# Reshaping a nanobody against an Escherichia coli DUF2787 protein

The nanobody covers a surface of an Escherichia coli DUF2787 family protein where strands rich in aromatic and aliphatic side chains meet a helix, with the N-terminal tail nearby. Every structure and outcome here is a model's prediction, not an experimental finding.

Target sequence: MPAHKHRITAVTFNFRDPDYSVERGGYHPVEIRLIHQGDEWCLDYATDFGYVGTVYPELEKIIDISWSQGYVWHYCTGDLPLTEVRALYSLWERNFLSYYASGVYTTRVLWES

Starting nanobody: QVQLQESGGGLVQAGGSLRLSCAASGSNSLYVEMGWYRQAPGKEREQVAGIFSDIGPDYADSVKGRFTISRDNDTVYLQMNSLKPEDTAVYYCAALVLRFTSNIKLSLYWGQGTQVTVSS

The predicted pose of the binder on its target:
């Protein structure tokens, strides 16, 4: 924990493949935020991004998982029905963990107070 | 599981120096912050120094200018110079770790501690 005077309330991790681009493809950036509550860290959200668009491709949210607001959202379908949430999350998590273990990401950490 | 192994403690005369080391082990782990805490008999555990992945080191006021924290990958060091009897304590390595082994979890892990004794 940082030794700052004021309390840290949240942390955000940004996982990026530095070679990810429209031309080369690569691994989607991932952002994960946790909130500090009591003596524990609770997941807030996890978001997967990808380039979309044909004229000026821009990095957009592809999958957005919100524990704090209780939804899972996909770019192609919008909010998922509850019956499909577990399947999408399990697949996304498995792939992300596999990519992380392969060392494809560089990571940035942002603290909030 | 994440394990933290401290070394480098011992007995030293006032004004002397010691270098503590802590090696972290564990797969599929991101060591977000690593640092040193100490606990003297009858006192609460206090932070001595911490080092973050994206911010420079931070120190307790009582050790500024005398102690230097550094990090090389998953190993953290504490160089302790100009030691005083009041630095006598058990020194603990601590790490805030984001683990990816079976689920995503952020937790604080502690080493077993290493005794530092500064005689006058």
């Amino acid at each position: 924990m940082p030794a700052h005077k004021h309390r840290i309330t949240a942390v955000t991790f940004n996982f990026r493949d530095p070679d990810y681009s429209v031309e080369r493809g690569g691994y989607h950036p991932v952002e994960i935020r946790l909130i500090h509550q009591g003596d524990e860290w609770c997941l807030d959200y996890a978001t997967d991004f990808g380039y979309v668009g044909t004229v000026y491709p821009e990095l957009e949210k592809i999958i957005d998982i919100s524990w704090s607001q209780g939804y899972v959202w996909h770019y192609c379908t919008g909010d998922l029905p509850l019956t499909e949430v577990r399947a999408l999350y399990s697949l996304w998590e498995r792939n992300f963990l596999s990519y992380y273990a392969s060392g494809v990401y560089t990571t940035r950490v942002l603290w909030e107070s | 599981q994440v394990q933290l192994q401290e070394s480098g403690g011992g007995l030293v005369q006032a004004g002397g120096s010691l270098r503590l080391s802590c090696a972290a082990s564990g797969s599929n782990s991101l060591y977000v912050e690593m640092g040193w805490y100490r606990q003297a008999p009858g006192k609460e555990r206090e932070q001595v120094a911490g080092i973050f992945s994206d911010i420079g080191p931070d120190y307790a006021d009582s050790v500024k200018g005398r102690f230097t924290i550094s990090r090389d990958n998953d190993t953290v060091y504490l160089q302790m110079n100009s030691l005083k009897p009041e630095d006598t304590a058990v020194y603990y390595c601590a790490a805030l770790v984001l683990r990816f082994t079976s689920n995503i979890k952020l937790s604080l892990y502690w080493g077993q501690g290493t005794q530092v004794t500064v005689s006058s």

Numbering runs sequentially along each chain, not by an antibody scheme. Replacements are always in the binder, whose three binding loops are CDR1, CDR2 and CDR3. Each variant is built on the best design so far, called the template.

## Variant 1: tyrosine in place of Leu98, valine in place of Ile104

In CDR3, Leu98 rests on target Phe13, and Ile104 on target Ile32 and Leu43. If both replacements are made, binding is predicted to be poorer, so the template stays. Tyr98 keeps its partner, but Val104 has no steady contact. Valine may be too short, although the tyrosine could share the blame.

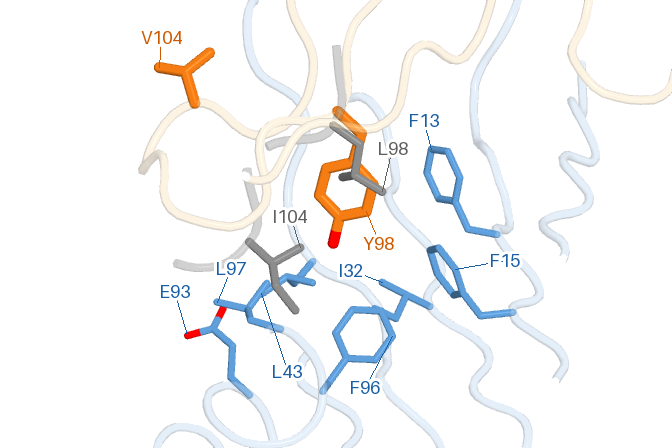
Tyr98 and Val104 near target Phe13, Ile32 and Leu43, with old side chains gray, new ones orange and target residues blue. The close-ups each come from a single predicted structure, whose polar contacts are dashed; some don't hold up in repeat predictions, and the text doesn't count them.

## Variant 2: histidine in place of Leu30

Leu30, in CDR1, lies against target Phe13 and Phe15. Compared with the template, histidine is predicted to make a poorer binder and is dropped. It hydrogen-bonds to target Tyr100 and touches target Thr107, but leaves both phenylalanines. The polar bond probably does not repay the lost hydrophobic packing.

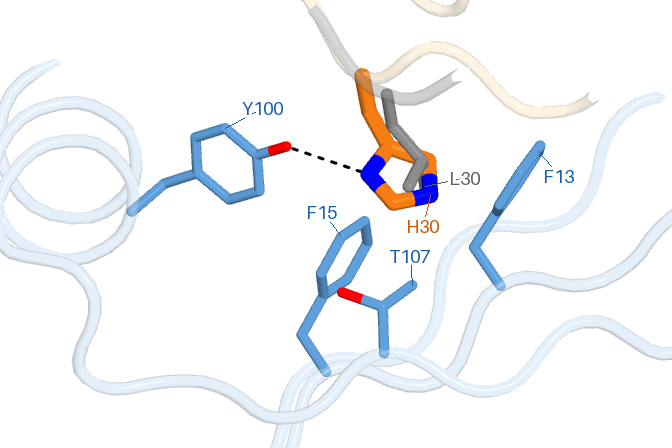
Histidine in place of Leu30, with target Phe13, Phe15, Tyr100 and Thr107.

## Variant 3: isoleucine in place of Leu30, aspartate in place of Gly56

Leu30 covers the same two phenylalanines, while Gly56 in CDR2 has no steady partner. If tested, this pair is expected to come out ahead, and it becomes the template.

Ile30 keeps both rings and adds target Tyr100 and Thr107. The pose shifts, and the backbone of binder Ile104 hydrogen-bonds to target Glu93. Isoleucine, branched closer to the backbone, plausibly fits this nonpolar patch better. Asp56 makes no lasting contact, but may also contribute.

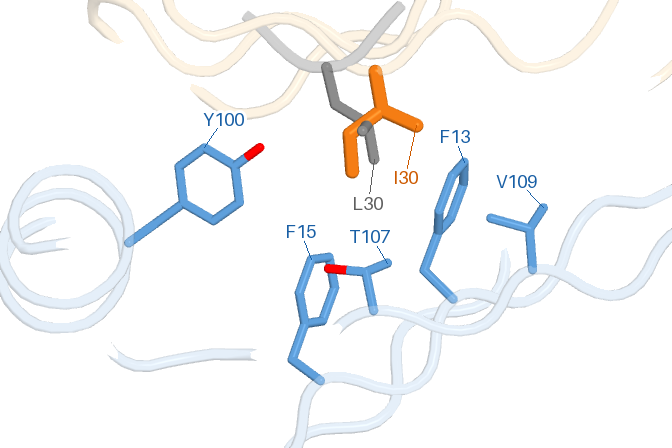
Isoleucine in place of Leu30, with target Phe13, Phe15, Tyr100 and Thr107.

## Variant 4: phenylalanine in place of Leu96, aspartate in place of Ser102, proline in place of Ile104

In CDR3, Leu96 meets target Trp41, Ser102 grazes the helix, and Ile104 holds target Glu93 and Phe96. These replacements greatly weaken predicted binding and are discarded. In a shifted pose, binder Phe96 meets target Met1, Pro104 meets target Leu43 and Tyr89, and Asp102 brushes that tyrosine. The backbone hydrogen bond disappears, perhaps because proline constrains the loop and lacks an amide hydrogen.

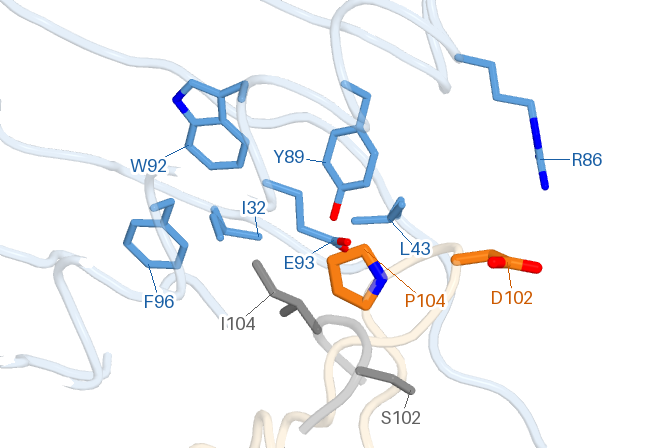
Binder replacements Pro104 and Asp102, with target Leu43, Tyr89 and Glu93.

## Variant 5: glycine in place of Ile30, tyrosine in place of Phe100, glutamine in place of Leu108

Ile30 covers the aromatic patch. In CDR3, Phe100 nestles among target Phe15, Phe96, Leu97 and Tyr100, while Leu108 has no steady contact. Following these replacements, the modelled complex shows severely impaired binding, and the template stands. No reliable pose emerges, so lost hydrophobic packing is only a plausible cause.

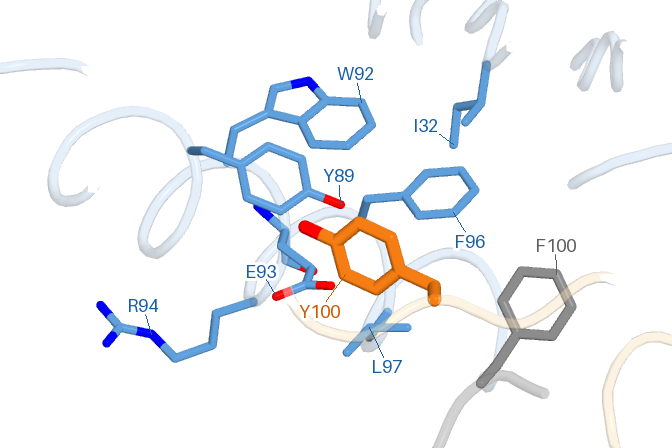
Tyrosine in place of Phe100, overlaid on the earlier pose near target Glu93, Phe96 and Leu97.

## Variant 6: lysine in place of Glu33, tyrosine in place of Leu98

Glu33 in CDR1 grazes target Ile8, and Leu98 rests on target Phe13. Computed binding places this pair far below the template, which stays. The model finds no convincing pose. Tyr98 has now appeared in two losing variants, but the charge reversal could matter as much.

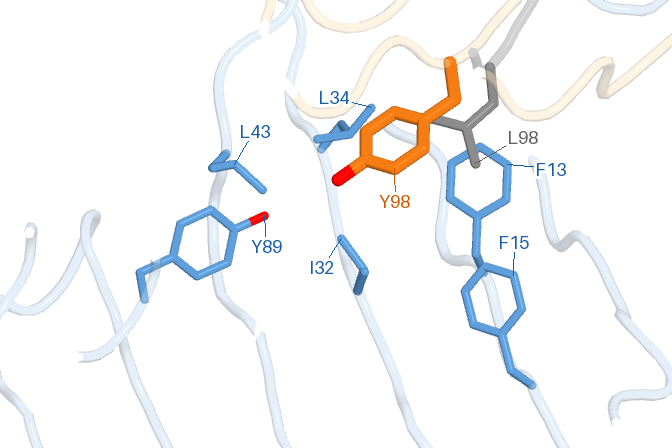
Tyrosine in place of Leu98, with target Phe13, Phe15 and Ile32.

## Variant 7: tryptophan in place of Leu96

Leu96 leans on target Trp41. If tryptophan is introduced, binding is expected to be better, and this becomes the template. The larger ring reaches target Glu40 as well as Trp41. As the pose shifts, binder Asn28 gains target Tyr100 and Ala101, and binder Val32 gains target Leu34, while some other contacts lapse. The benefit may come from both the broader ring and the repositioning.

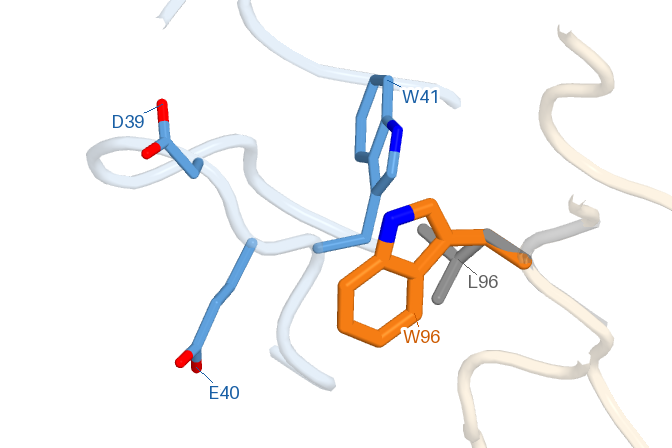
Tryptophan in place of Leu96 beside target Glu40 and Trp41, with the old binder overlaid on the new pose.

## Variant 8: threonine in place of Pro57

Pro57 in CDR2 has no steady target contact. Against the template, threonine is predicted to give a much poorer binder and is dropped. It has no partner either, yet the pose is different. Contacts do not explain this; proline's rigidity may help shape the loop.

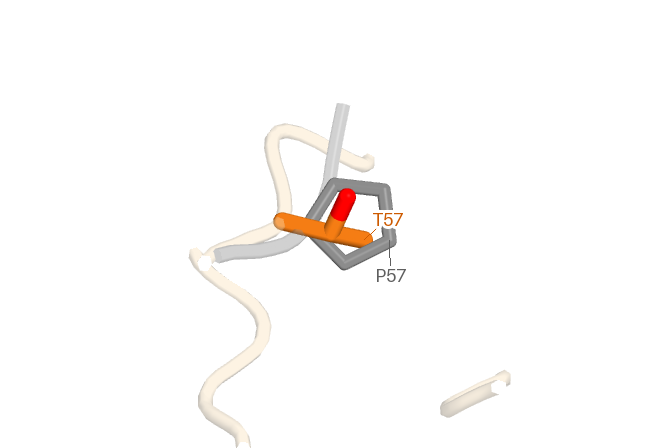
Threonine in place of Pro57, with the old binder overlaid on the new pose.

## Variant 9: glycine in place of Glu33 and Asn103, arginine in place of Ile104

Glu33 now hydrogen-bonds to target His4 and Trp41. Asn103 skims the helix, where Ile104 holds target Trp92, Glu93 and Phe96. If tested, this variant is expected to fall far behind, so the template remains. Its pose is unresolved. The glycines may loosen the loops, while arginine brings charge to a largely nonpolar contact.

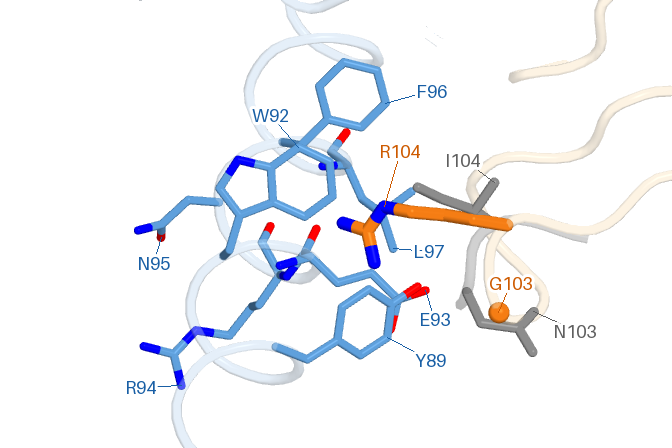
Binder replacements Arg104 and Gly103, overlaid on the earlier pose near target Trp92, Glu93 and Phe96.

## Variant 10: valine in place of Asp56

Asp56 has no steady partner on the target. Valine here sharply weakens modelled binding and is not kept. It makes no lasting contact, and the nanobody docks differently. Contacts offer no explanation, though branched valine may suit the loop's backbone poorly.

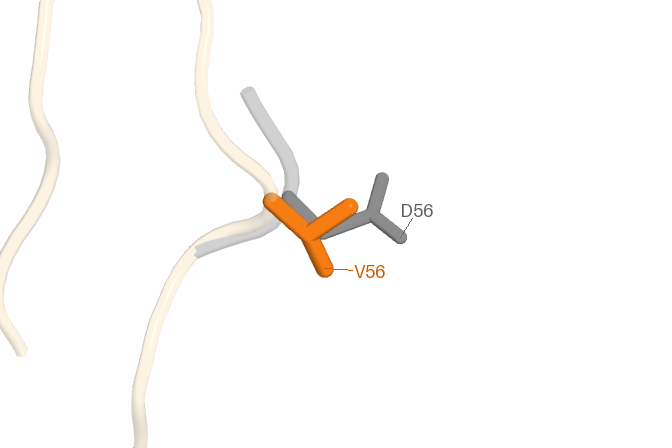
Valine in place of Asp56, with the old binder overlaid on the new pose.

## Variant 11: tyrosine in place of Ser29, arginine in place of Ile104

Ser29 in CDR1 brushes target Tyr100, and Ile104 sits against the helix. Following these replacements, predicted binding is greatly impaired, and the template is unchanged. No dependable pose appears. Arginine is again a suspect, although it is never tried alone.

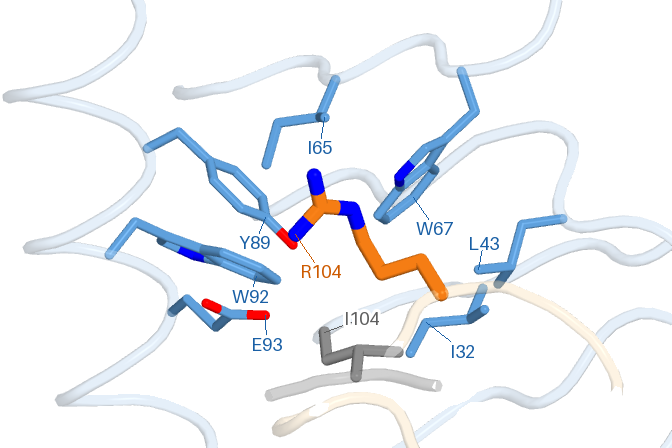
Arginine in place of Ile104, overlaid on the earlier pose near target Leu43, Tyr89 and Trp92.

## Variant 12: arginine in place of Gly50, serine in place of Asp58

In CDR2, Asp58 lies against target His4, which Gly50 only grazes. The prediction places this pair far below the template, so neither is kept. In a different pose, Arg50 hydrogen-bonds to the backbone of target Met1 and touches target Pro2, while Ser58 loses contact. Arginine's bulk may disturb how the tail fits.

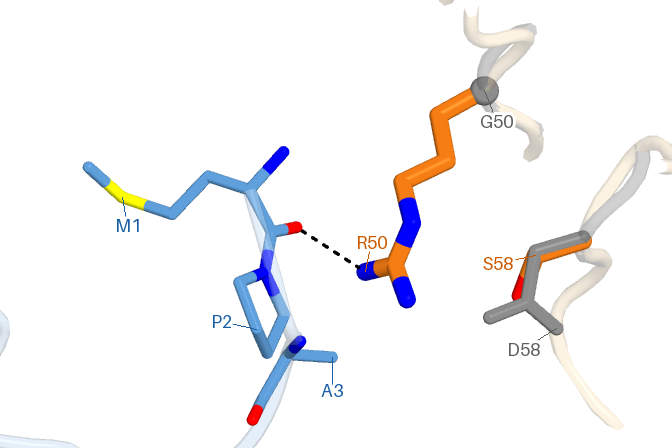
Binder replacements Arg50 and Ser58 with target Met1, Pro2 and Ala3, the old binder overlaid on the new pose.

## Variant 13: aspartate in place of Ser29, asparagine in place of Ser102

Ser29 lightly touches target Tyr100, and Ser102 target Glu93 and Leu97. If both are replaced, binding is predicted to be poorer, so the serines stay. Asp29 has no steady partner, and Asn102 only skims the helix. Binder Asn28 loses target Ala101 and binder Asp58 loses target His4, suggesting an indirect cost.

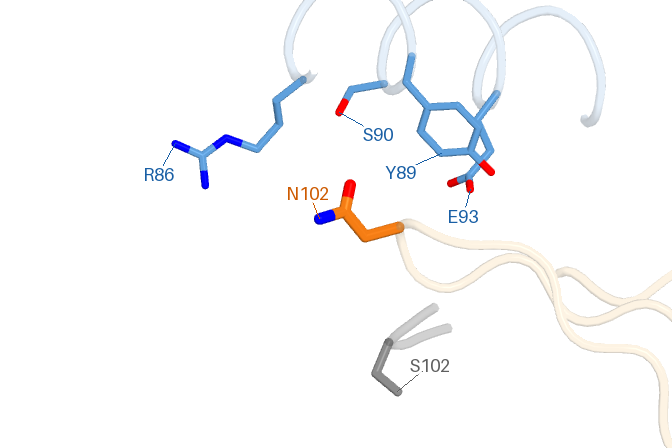
Asparagine in place of Ser102 near target Arg86, Tyr89 and Glu93, with the old binder overlaid on the new pose.

## Variant 14: tyrosine in place of Phe52, leucine in place of Phe100

Phe52 in CDR2 rests on target Trp111, while Phe100 contacts target Phe15, Ile32, Phe96, Leu97 and Tyr100. Against the template, this pair is predicted to bind less well and is set aside. Tyr52 leaves the tryptophan for target Pro2 and a hydrogen bond to the backbone of target Ala3. Leu100 loses only target Ile32. The new hydroxyl may draw the ring away from useful packing, but neither effect is isolated.

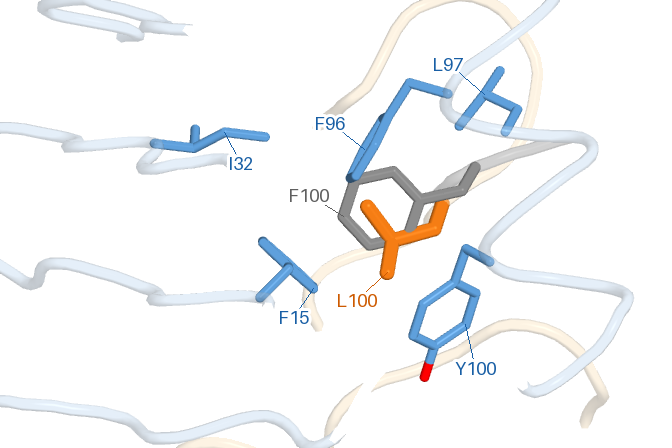
Leucine in place of Phe100, with target Phe15, Ile32, Phe96, Leu97 and Tyr100.

## Variant 15: phenylalanine in place of Ile55, serine in place of Asp56, threonine in place of Phe100

Ile55 in CDR2 touches target Ile8 and Trp111, Asp56 has no partner, and Phe100 bridges strands and helix. If tested, this variant is expected to trail far behind, so the template holds. The pose shifts, neither Phe55 nor Ser56 makes steady contact, and Thr100 keeps only target Leu97 and Tyr100. Thinner packing in two places probably contributes.

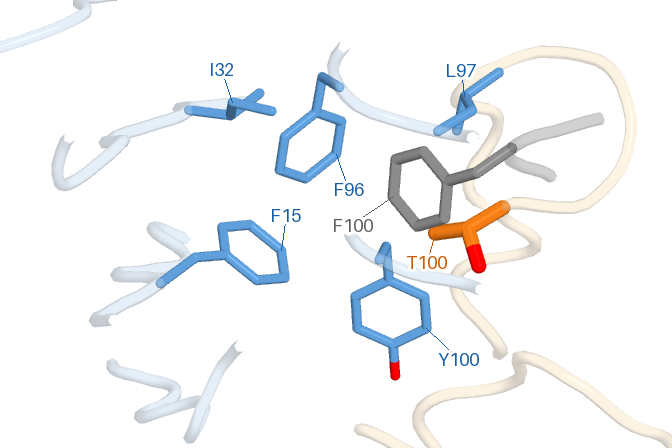
Threonine in place of Phe100, with target Phe15, Phe96, Leu97 and Tyr100.

## Variant 16: aspartate in place of Asn28, tyrosine in place of Phe52

Asn28 in CDR1 lies on target Tyr100 and Ala101, and Phe52 on target Trp111. These replacements weaken computed binding and are dropped. In a shifted pose, Asp28 moves to target Leu97 and Tyr52 has no steady partner. Both Tyr52 variants lose that ring's tryptophan contact, suggesting that phenylalanine fits better.

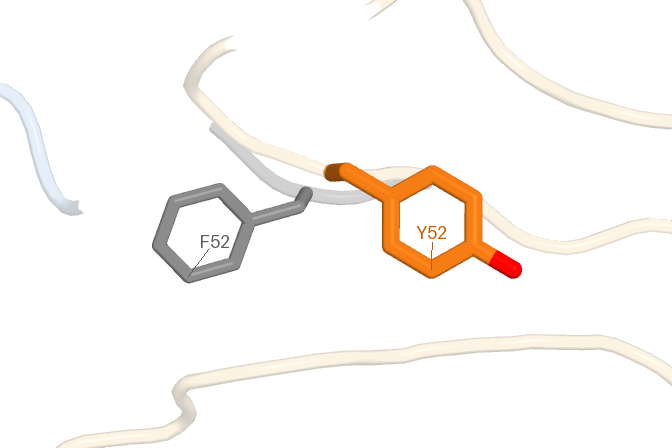
Tyrosine in place of Phe52, with the old binder overlaid on the new pose.

## Variant 17: alanine in place of Leu108

Leu108 makes no lasting target contact. Following its replacement, the modelled complex shows greatly impaired binding, and the template stays. Alanine also lacks a partner, but the pose shifts: binder Asn28 leaves the helix and binder Ile30 loses target Phe13. Leucine may support CDR3 from within in this template.

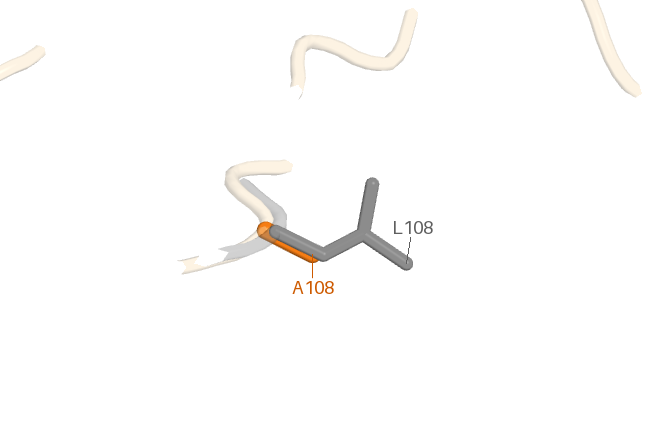
Alanine in place of Leu108, with the old binder overlaid on the new pose.

## Variant 18: leucine in place of Trp96 and Phe100, alanine in place of Leu108

Trp96 covers target Glu40 and Trp41, Phe100 bridges strands and helix, and Leu108 has no steady partner. Computed binding places this variant above the template, and all three replacements are kept.

Leu96 retains target Trp41, Leu100 holds target Phe15, Leu97 and Tyr100, and Ala108 grazes target Met1. The pose shifts, bringing binder Ile30 onto target Tyr100 and Thr107, and binder Val32 onto target Val11. Ala108 alone fares badly, and Trp96 earlier outranks leucine, so the effects seem interdependent. Perhaps the smaller side chains let CDR3 settle together.

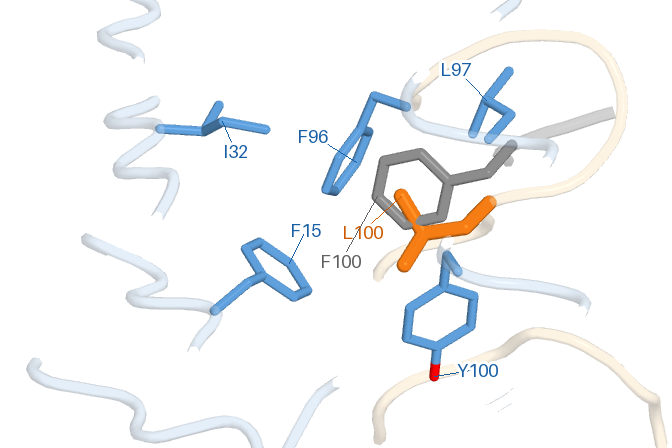
Leucine in place of Phe100, with target Phe15, Leu97 and Tyr100.

## The resulting design

Variant 18 is the best overall, with predicted binding far better than the start and a confidently modelled interface. It differs from the start by Ile30, Asp56, Leu100 and Ala108.

Final sequence: QVQLQESGGGLVQAGGSLRLSCAASGSNSIYVEMGWYRQAPGKEREQVAGIFSDIDPDYADSVKGRFTISRDNDTVYLQMNSLKPEDTAVYYCAALVLRLTSNIKLSAYWGQGTQVTVSS

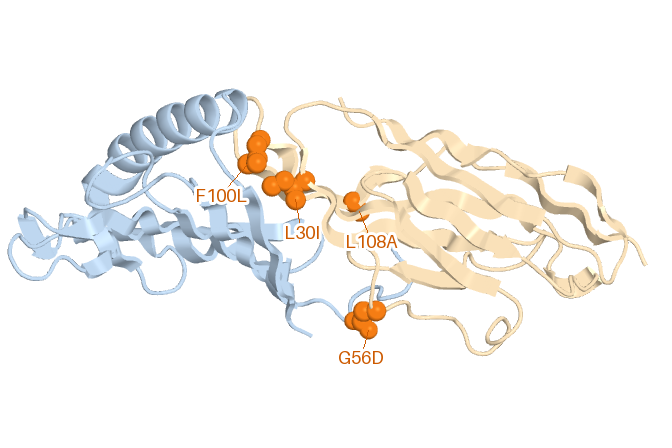
The final complex, with target pale blue, binder pale orange and changed side chains as orange spheres.

## What this target wants from a binder

The predictions favor nonpolar cover over target Phe13, Phe15 and Trp41, supplied by binder Ile30, Val32, Leu96, Leu98 and Leu106. Along the helix, they favor leucine or phenylalanine at binder position 100, depending on its neighbors, and Ile104 with its backbone bond to target Glu93. Binder Phe52 provides an aromatic partner for target Trp111, while polar binder residues Glu33 and Gln47 hydrogen-bond to the tail.

They disfavor histidine at binder position 30, valine at 56 and threonine at 57. Less certainly, because these come only in combinations, they disfavor tyrosine at 52 or 98 and the loss of Glu33 or Ile104. Binder positions 96, 100 and 108 are best judged together, and a residue without target contacts should not be assumed free to change.